Reading a minibinder interface one replacement at a time

The starting design is a helical minibinder of 64 residues, set against a Pseudonocardiaceae protein of the polyketide cyclase / dehydrase and lipid transport family. Every structure and binding outcome described here is computed, not measured.

The target, possibly one domain of the full protein: MTAAELSDLHALEGGAQPLAHTFEVPDYRTTLGWPVDGDALGAYLDLGEHVGGLRMRAGLGAEVQWWLRLRMLAGPVLATPGKRTEWTFLTQPMTDEQRRRPLPPGVEPVNARVLLPTGHTDRTVAFWATAPDPVHPSLPLFSSVVGAVRSVLYGHRF

The starting binder: MSRVEEKKAAIRAISKDYQPNLKEDEDIDDFVALLRGEGVISRDPAEVAEYKEVAKQVVEEDAQ

Here is the predicted structure of the unmutated complex.
Amino acid sequence: MTAAELSDLHALEGGAQPLAHTFEVPDYRTTLGWPVDGDALGAYLDLGEHVGGLRMRAGLGAEVQWWLRLRMLAGPVLATPGKRTEWTFLTQPMTDEQRRRPLPPGVEPVNARVLLPTGHTDRTVAFWATAPDPVHPSLPLFSSVVGAVRSVLYGHRF
Amino acid sequence: MSRVEEKKAAIRAISKDYQPNLKEDEDIDDFVALLRGEGVISRDPAEVAEYKEVAKQVVEEDAQ
Repeated sequence: MTAAELSDLHALEGGAQPLAHTFEVPDYRTTLGWPVDGDALGAYLDLGEHVGGLRMRAGLGAEVQWWLRLRMLAGPVLATPGKRTEWTFLTQPMTDEQRRRPLPPGVEPVNARVLLPTGHTDRTVAFWATAPDPVHPSLPLFSSVVGAVRSVLYGHRF
Repeated sequence: MSRVEEKKAAIRAISKDYQPNLKEDEDIDDFVALLRGEGVISRDPAEVAEYKEVAKQVVEEDAQ
């Protein structure tokens, strides 16, 4: 497999549909229904209350997304590059009961403002590991993503 | 291209977006999990171990 073919495979798994689509603030707000704020510098989403976020290292995230994809449960995954690249799964918000329960090791809920990719966003800042699908804009349940994490970490038990 | 060089090319291509620190075992394990989750490698423990070794070679080569 060549580097170009690998890049194409990764792109297909991360955002195959639509491949060329670039999301701007109106797309996030209107098509996806997310409470996104925009300014000259970027598009921003406050995770925690109206849209849930579950953050983990990219490697665990890829395993989790693989598991979800097999069950047709996969949703958008935001990649945030850094010293150790992290993936944030966007979900429906946690219930009060979910907020009180411990999470598996290596994952944490996000209660913070995040930058979303637009046409002006450098990939070293943020990019979609799996882009949202404007045709199917609903977000997975928080419990579905947590269940996938448990399946990946402890899979032979369940 | 040899089988090893194909694997190194794959690792370098994914590393560009992932920006891994491949010096610590925990970071290498996470990178190999990325390869496995993306379908670049199988879930066979022997193949996983092989890619872990190739990733170390890439780090050594790129450090020089």

The binder's second helix lies against the target helix that begins around A58. Binder D27 forms salt bridges with target R57 and R84, while binder D30 pairs with that same R57 and hydrogen bonds to the backbone of target G59 and L60. Binder A33 and L34 rest on target G59 and W87, respectively, and binder R36, G37 and R43 converge on target E63. From the first helix, binder D17 pairs with target R123, and binder Y18 meets target A58 and T85.

Each variant replaces one binder residue and is compared with the reference, the best design so far, beginning with this one.

In the R36H variant, the predicted interaction with the target is greatly weakened. Arginine reaches from the second helix to lie against target E63 and form a salt bridge with it. Histidine is shorter and usually neutral, so it probably cannot do the same job, and the binder can no longer be placed reliably.

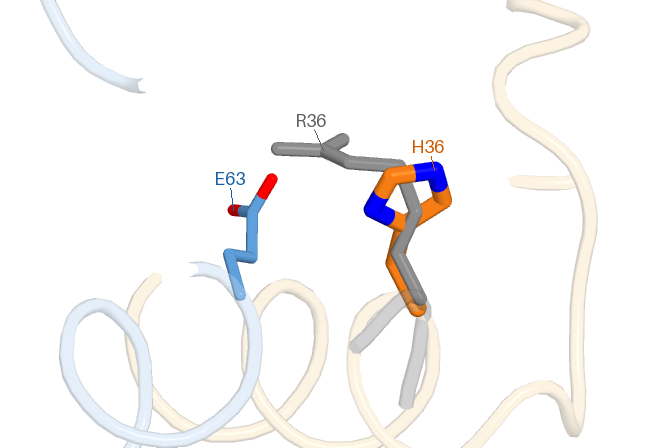
R36H beside target E63, with the old side chain in gray, the new one in orange and the target's residues in blue. The close-ups each come from a single predicted structure, whose polar contacts are dashed; the description keeps to bonds found in a majority of the models.

Computationally, the binder carrying G37F binds far less favorably than the reference. Glycine here hydrogen bonds through its backbone to target E63, while the variant has no dependable fit. Such a close approach between helices likely leaves no room for an aromatic ring.

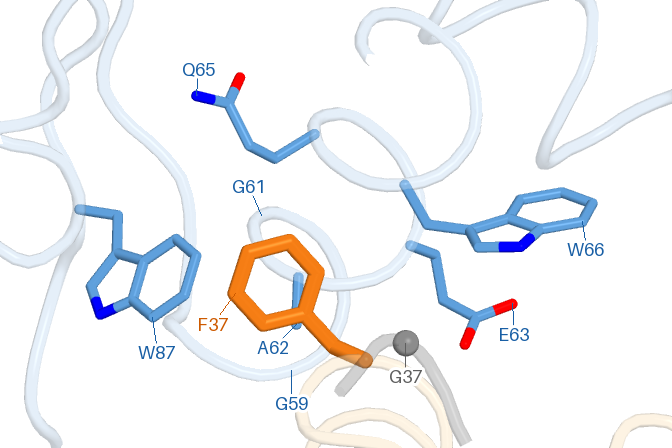
G37F laid onto the reference pose, near target A62, E63, W66 and W87.

The predicted affinity of the D30E variant comes out far behind. Aspartate pairs with target R57 while accepting hydrogen bonds from the backbone at the start of the target helix, a natural home for a negative charge. Glutamate keeps the charge but yields no trustworthy pose, which suggests that one extra methylene spoils the geometry.

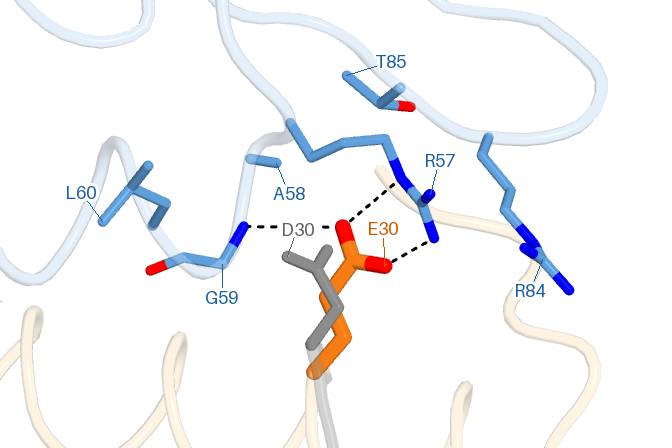
D30E with target R57, G59, L60 and R84.

Modelled with the target, the E26N variant appears to be a much weaker binder. This second-helix glutamate only grazes target R57 and R84. Asparagine makes a hydrogen bond to that R57, but the binder shifts, bringing its D17 against target F127 and breaking the bond from its G37 to target E63. A negative charge near arginines may help even without a steady salt bridge.

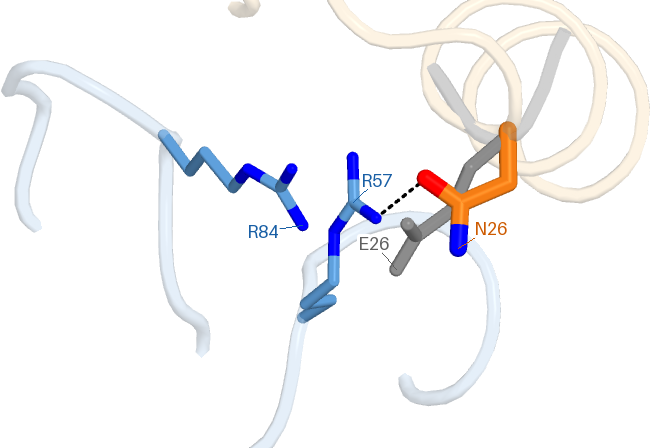
E26N beside target R57 and R84.

With G39Y, computed affinity is sharply diminished. Neither residue at this loop position holds a lasting contact with the target, yet the pose moves. Binder Y18 gains packing on target W87 and F127, and binder E26 pairs with target R84, but the hydrogen bonds from binder D30 to target L60 and binder G37 to target E63 disappear. Glycine may permit a turn after the second helix that tyrosine resists.

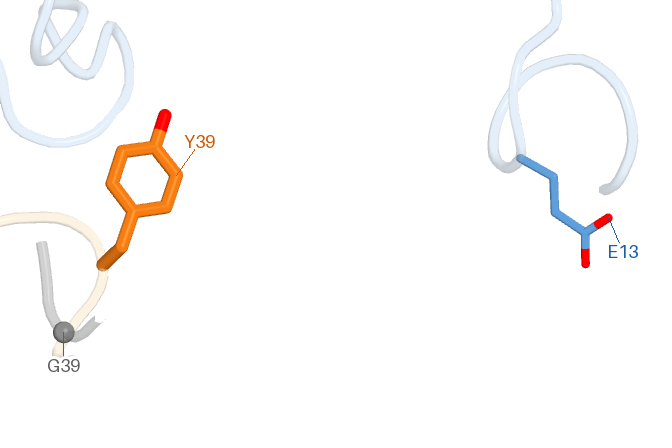
G39Y with target E13.

Carrying R43K, the binder is expected to attach much less firmly. The loop arginine pairs with target E63 and lies against target W66, and lysine sustains neither contact. Binder A33 picks up contact with that E63, but hydrogen bonds to target T85, L60 and E63 are lost. Charge alone seems insufficient: arginine's flat guanidinium group can serve a carboxylate and an aromatic ring at once.

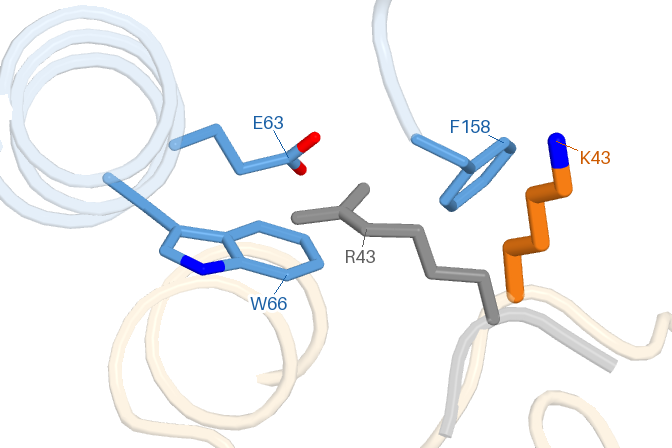
R43K with target E63, W66 and F158.

In the G37R variant, the modelled interaction is severely weakened. Arginine might look like a good partner for target E63, which the glycine backbone bonds to, but no convincing complex emerges. Together with the phenylalanine result, this points to a shortage of space for large side chains, whatever their chemistry.

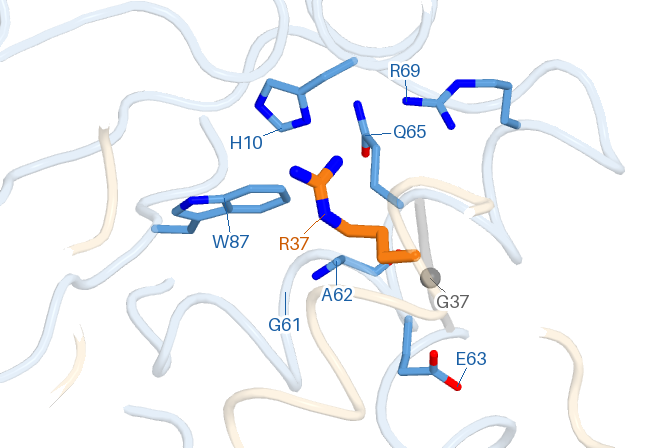
G37R laid onto the reference pose, near target A62, E63, R69 and W87.

The binder carrying R43M compares very unfavorably with the reference in the predictions. Methionine could in principle lie against target W66, but it cannot form the salt bridge with target E63, and the binder's placement becomes uncertain. Lysine and methionine each offer part of arginine's chemistry, and apparently neither part is enough.

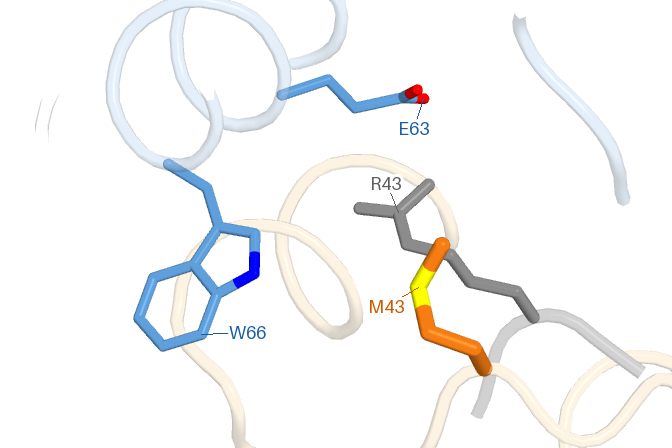
R43M beside target E63 and W66.

The predicted affinity of the D17V variant comes out ahead. Valine gives up the first helix's salt bridge with target R123 and only brushes that residue. As the binder resettles, its Y18 packs against target L9 and F127 and its E26 pairs with target R84, though its D30 lets go of target L60. An exposed salt bridge may be worth little because water competes for both partners. Since G39Y brings some similar rearrangements, it may also matter that the bond from binder G37 survives here. D17V joins the reference.

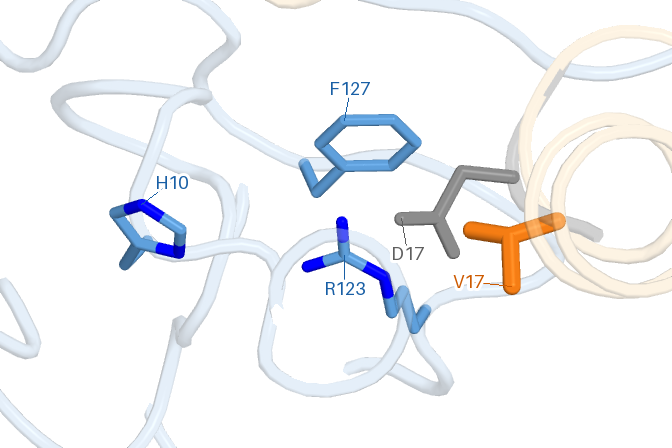
D17V with target H10, R123 and F127.

In the modelled complex, the A10L variant seems to bind about as well as this new reference. The first-helix alanine touches target A3 and L6, whereas leucine finds no steady partner. In the shifted pose, binder D30 regains contacts with target G59 and L60 and binder L34 meets target A58, but binder E26 parts from target R84. These changes may cancel, and alanine stays.

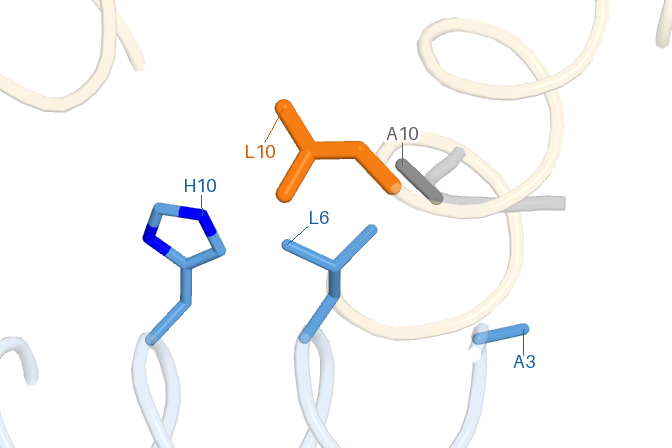
A10L with target A3, L6 and H10.

With I14Y, predicted affinity is roughly retained. Isoleucine in the first helix rests on target L6, while tyrosine makes no persistent contact. The binder moves, and its Y18 loses hold of target L9, T85 and F127. The contacts do not explain why these losses cost so little. The reference is unchanged.

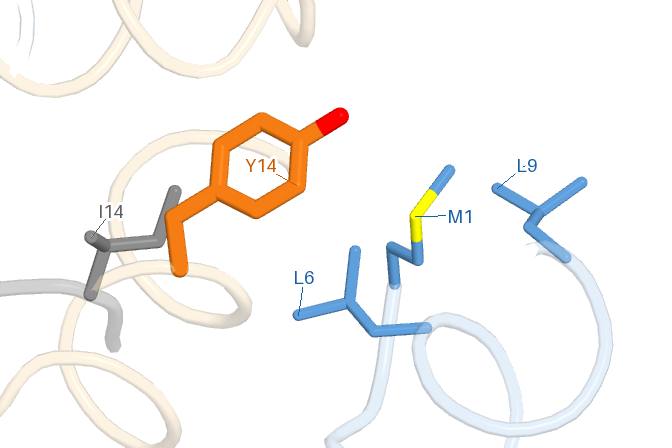
I14Y with target M1, L6 and L9.

Carrying Y18S, the binder is predicted to hold on far less firmly. The first-helix tyrosine packs against target L9 and F127 and makes a backbone hydrogen bond to target T85. Serine merely skims that F127, and as the pose shifts, binder G37 loses its bond to target E63. The large ring probably helps brace the whole binder.

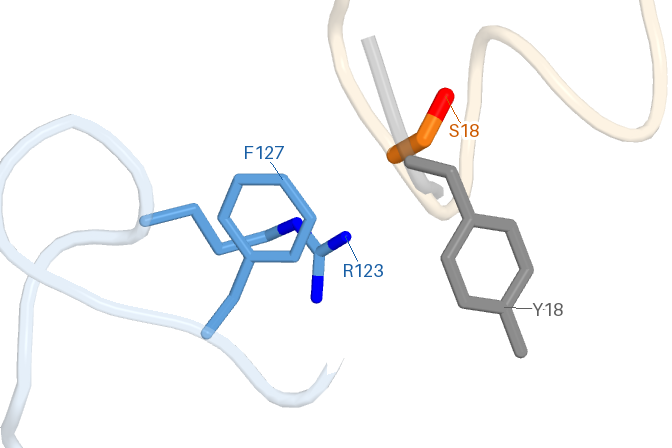
Y18S near target R123 and F127, with the old binder laid onto the new pose.

When E26N is made in the D17V background, the predicted interaction is again greatly weakened. Glutamate now has a salt bridge with target R84, which neutral asparagine cannot replace, and no reliable pose remains. Agreement across both backgrounds supports a preference for an acid here.

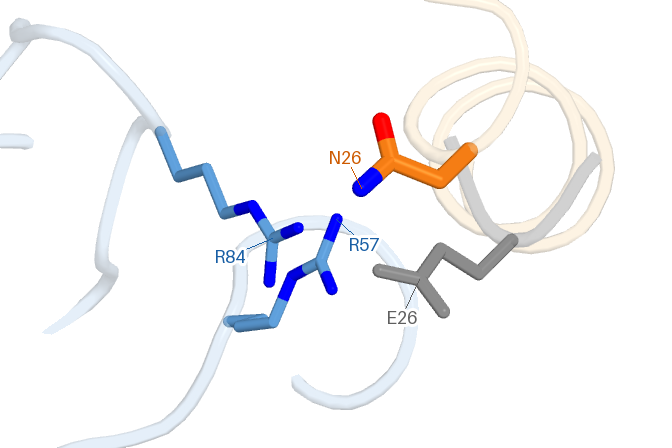
E26N in the D17V background, beside target R57 and R84.

Computationally, the binder carrying A33T binds more favorably than the reference. Threonine keeps alanine's contact from the second helix to target G59 and also reaches target E63, while binder V17 gains packing on target F127. The modestly larger side chain plausibly fills spare room without pushing the helices apart. A33T is carried forward with D17V.

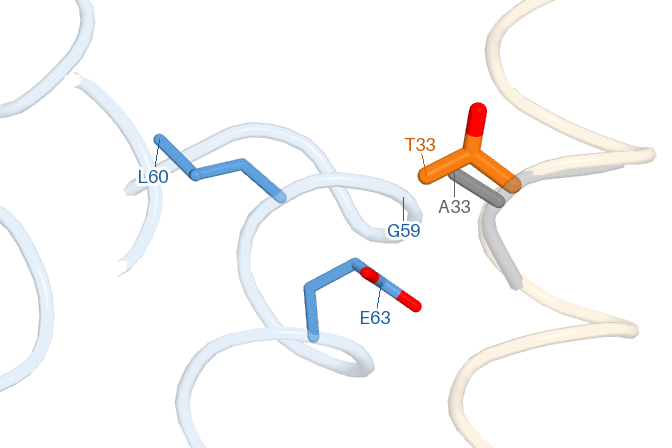
A33T with target G59, L60 and E63.

Set against this updated reference, I14Y comes out ahead in predicted affinity. Tyrosine now trades isoleucine's contact with target L6 for one with target L12. The pose shifts: binder V17 makes a backbone hydrogen bond to target R123, and binder Q19 meets target P81 and takes over from binder Y18 in bonding to target T85. Binder V17 and Y18 both leave target F127. Only A33T separates this variant from the earlier I14Y, so threonine may favor a pose in which the ring finds a hydrophobic partner. I14Y enters the reference.

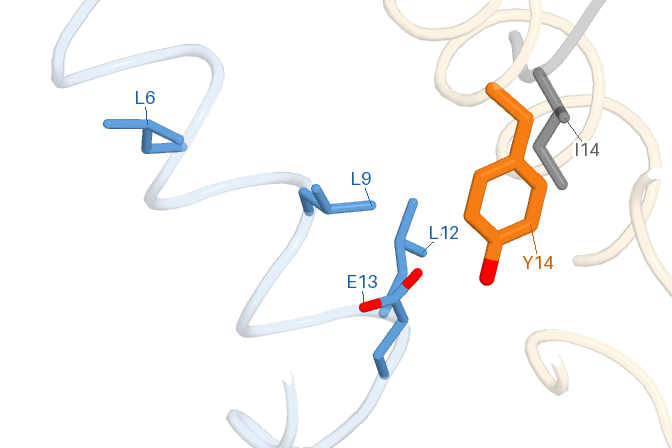
I14Y with target L6, L9, L12 and E13.

Modelled with the target, the K52L variant seems little different as a binder. Neither lysine nor leucine at this third-helix position keeps contact with the target, which fits the result. The pose does move enough to separate binder Y14 from target L12, so that contact alone may not account for the tyrosine's benefit. Lysine stays.

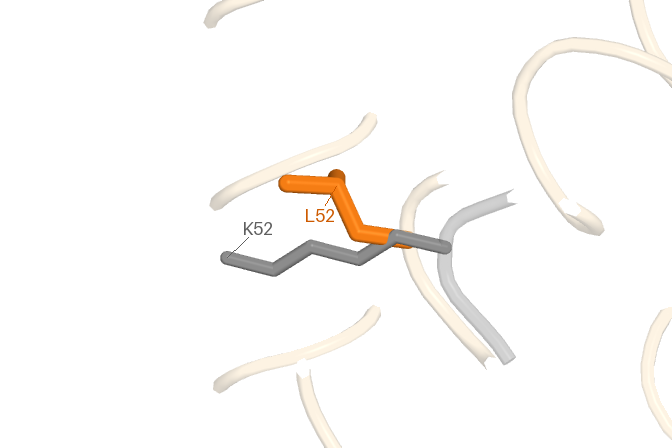
K52L, with no target residue close enough to be drawn.

With L34N, computed affinity is diminished. Leucine extends from the second helix into a nonpolar patch of target A58, A62 and W87, of which asparagine keeps only A58. The binder shifts, rearranging its loop contacts around target P81, G82 and T85 and pulling its Y14 off target L12. A polar amide is likely a poor match for this patch, and leucine is kept.

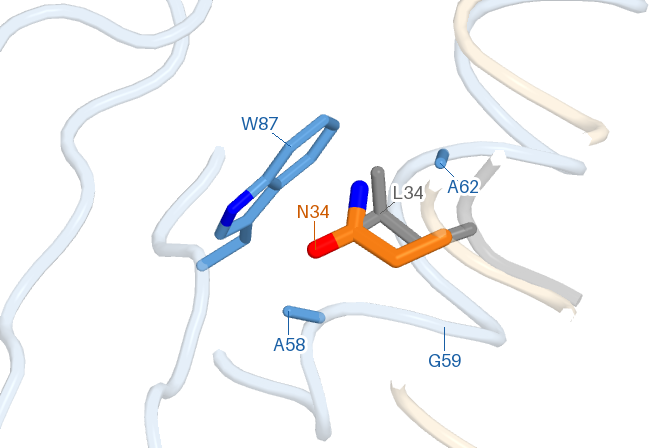
L34N with target A58, G59, A62 and W87.

Carrying D30Q, the binder is expected to attach far less firmly. Aspartate pairs with target R57 and bonds to the backbone of target G59, whereas glutamine leaves the binder without a credible pose. Glutamine removes the charge, but it also shares glutamate's extra length, suggesting that this site is particular about reach.

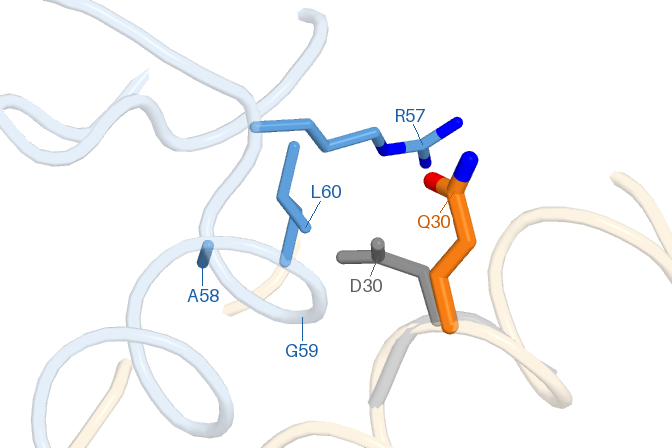
D30Q laid onto the reference pose, near target R57, A58, G59 and L60.

The best design of the series carries I14Y, D17V and A33T. Its predicted binding ranks far above that of the start, and its interface is modelled with confidence.

Its sequence: MSRVEEKKAAIRAYSKVYQPNLKEDEDIDDFVTLLRGEGVISRDPAEVAEYKEVAKQVVEEDAQ

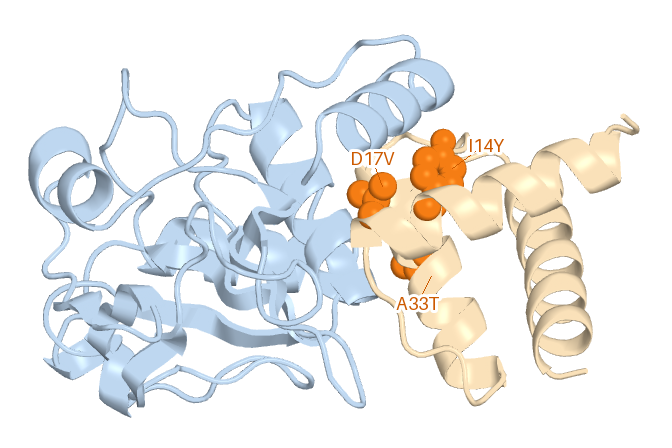
The whole final complex, with the target in pale blue, the binder in pale orange and the side chains that differ from the start as orange spheres.

Against this target, the predictions favor a closely fitted second helix with charged groups at both ends. At one end, binder E26, D27 and D30 face target R84 and R57, with the short aspartate at position 30 also bonding to the start of the target helix. At the other, binder R36 and the loop's R43 pair with target E63, and the latter also lies against target W66. Between them, the binder does best with threonine at 33 and a hydrophobic leucine at 34. Binder E38 also pairs with target R69 in the final model, though, like binder D27, it is untested by replacement.

On the binder's first helix, the predictions favor a large aromatic side chain at 18, valine over aspartate at 17, and tyrosine at 14 once T33 is present. They argue against putting bulky residues in place of binder G37 or G39, lengthening its D30, neutralizing its E26, making its L34 polar or shrinking its Y18. They also discourage exchanging its interface arginines, even for a residue as similar as lysine at position 43.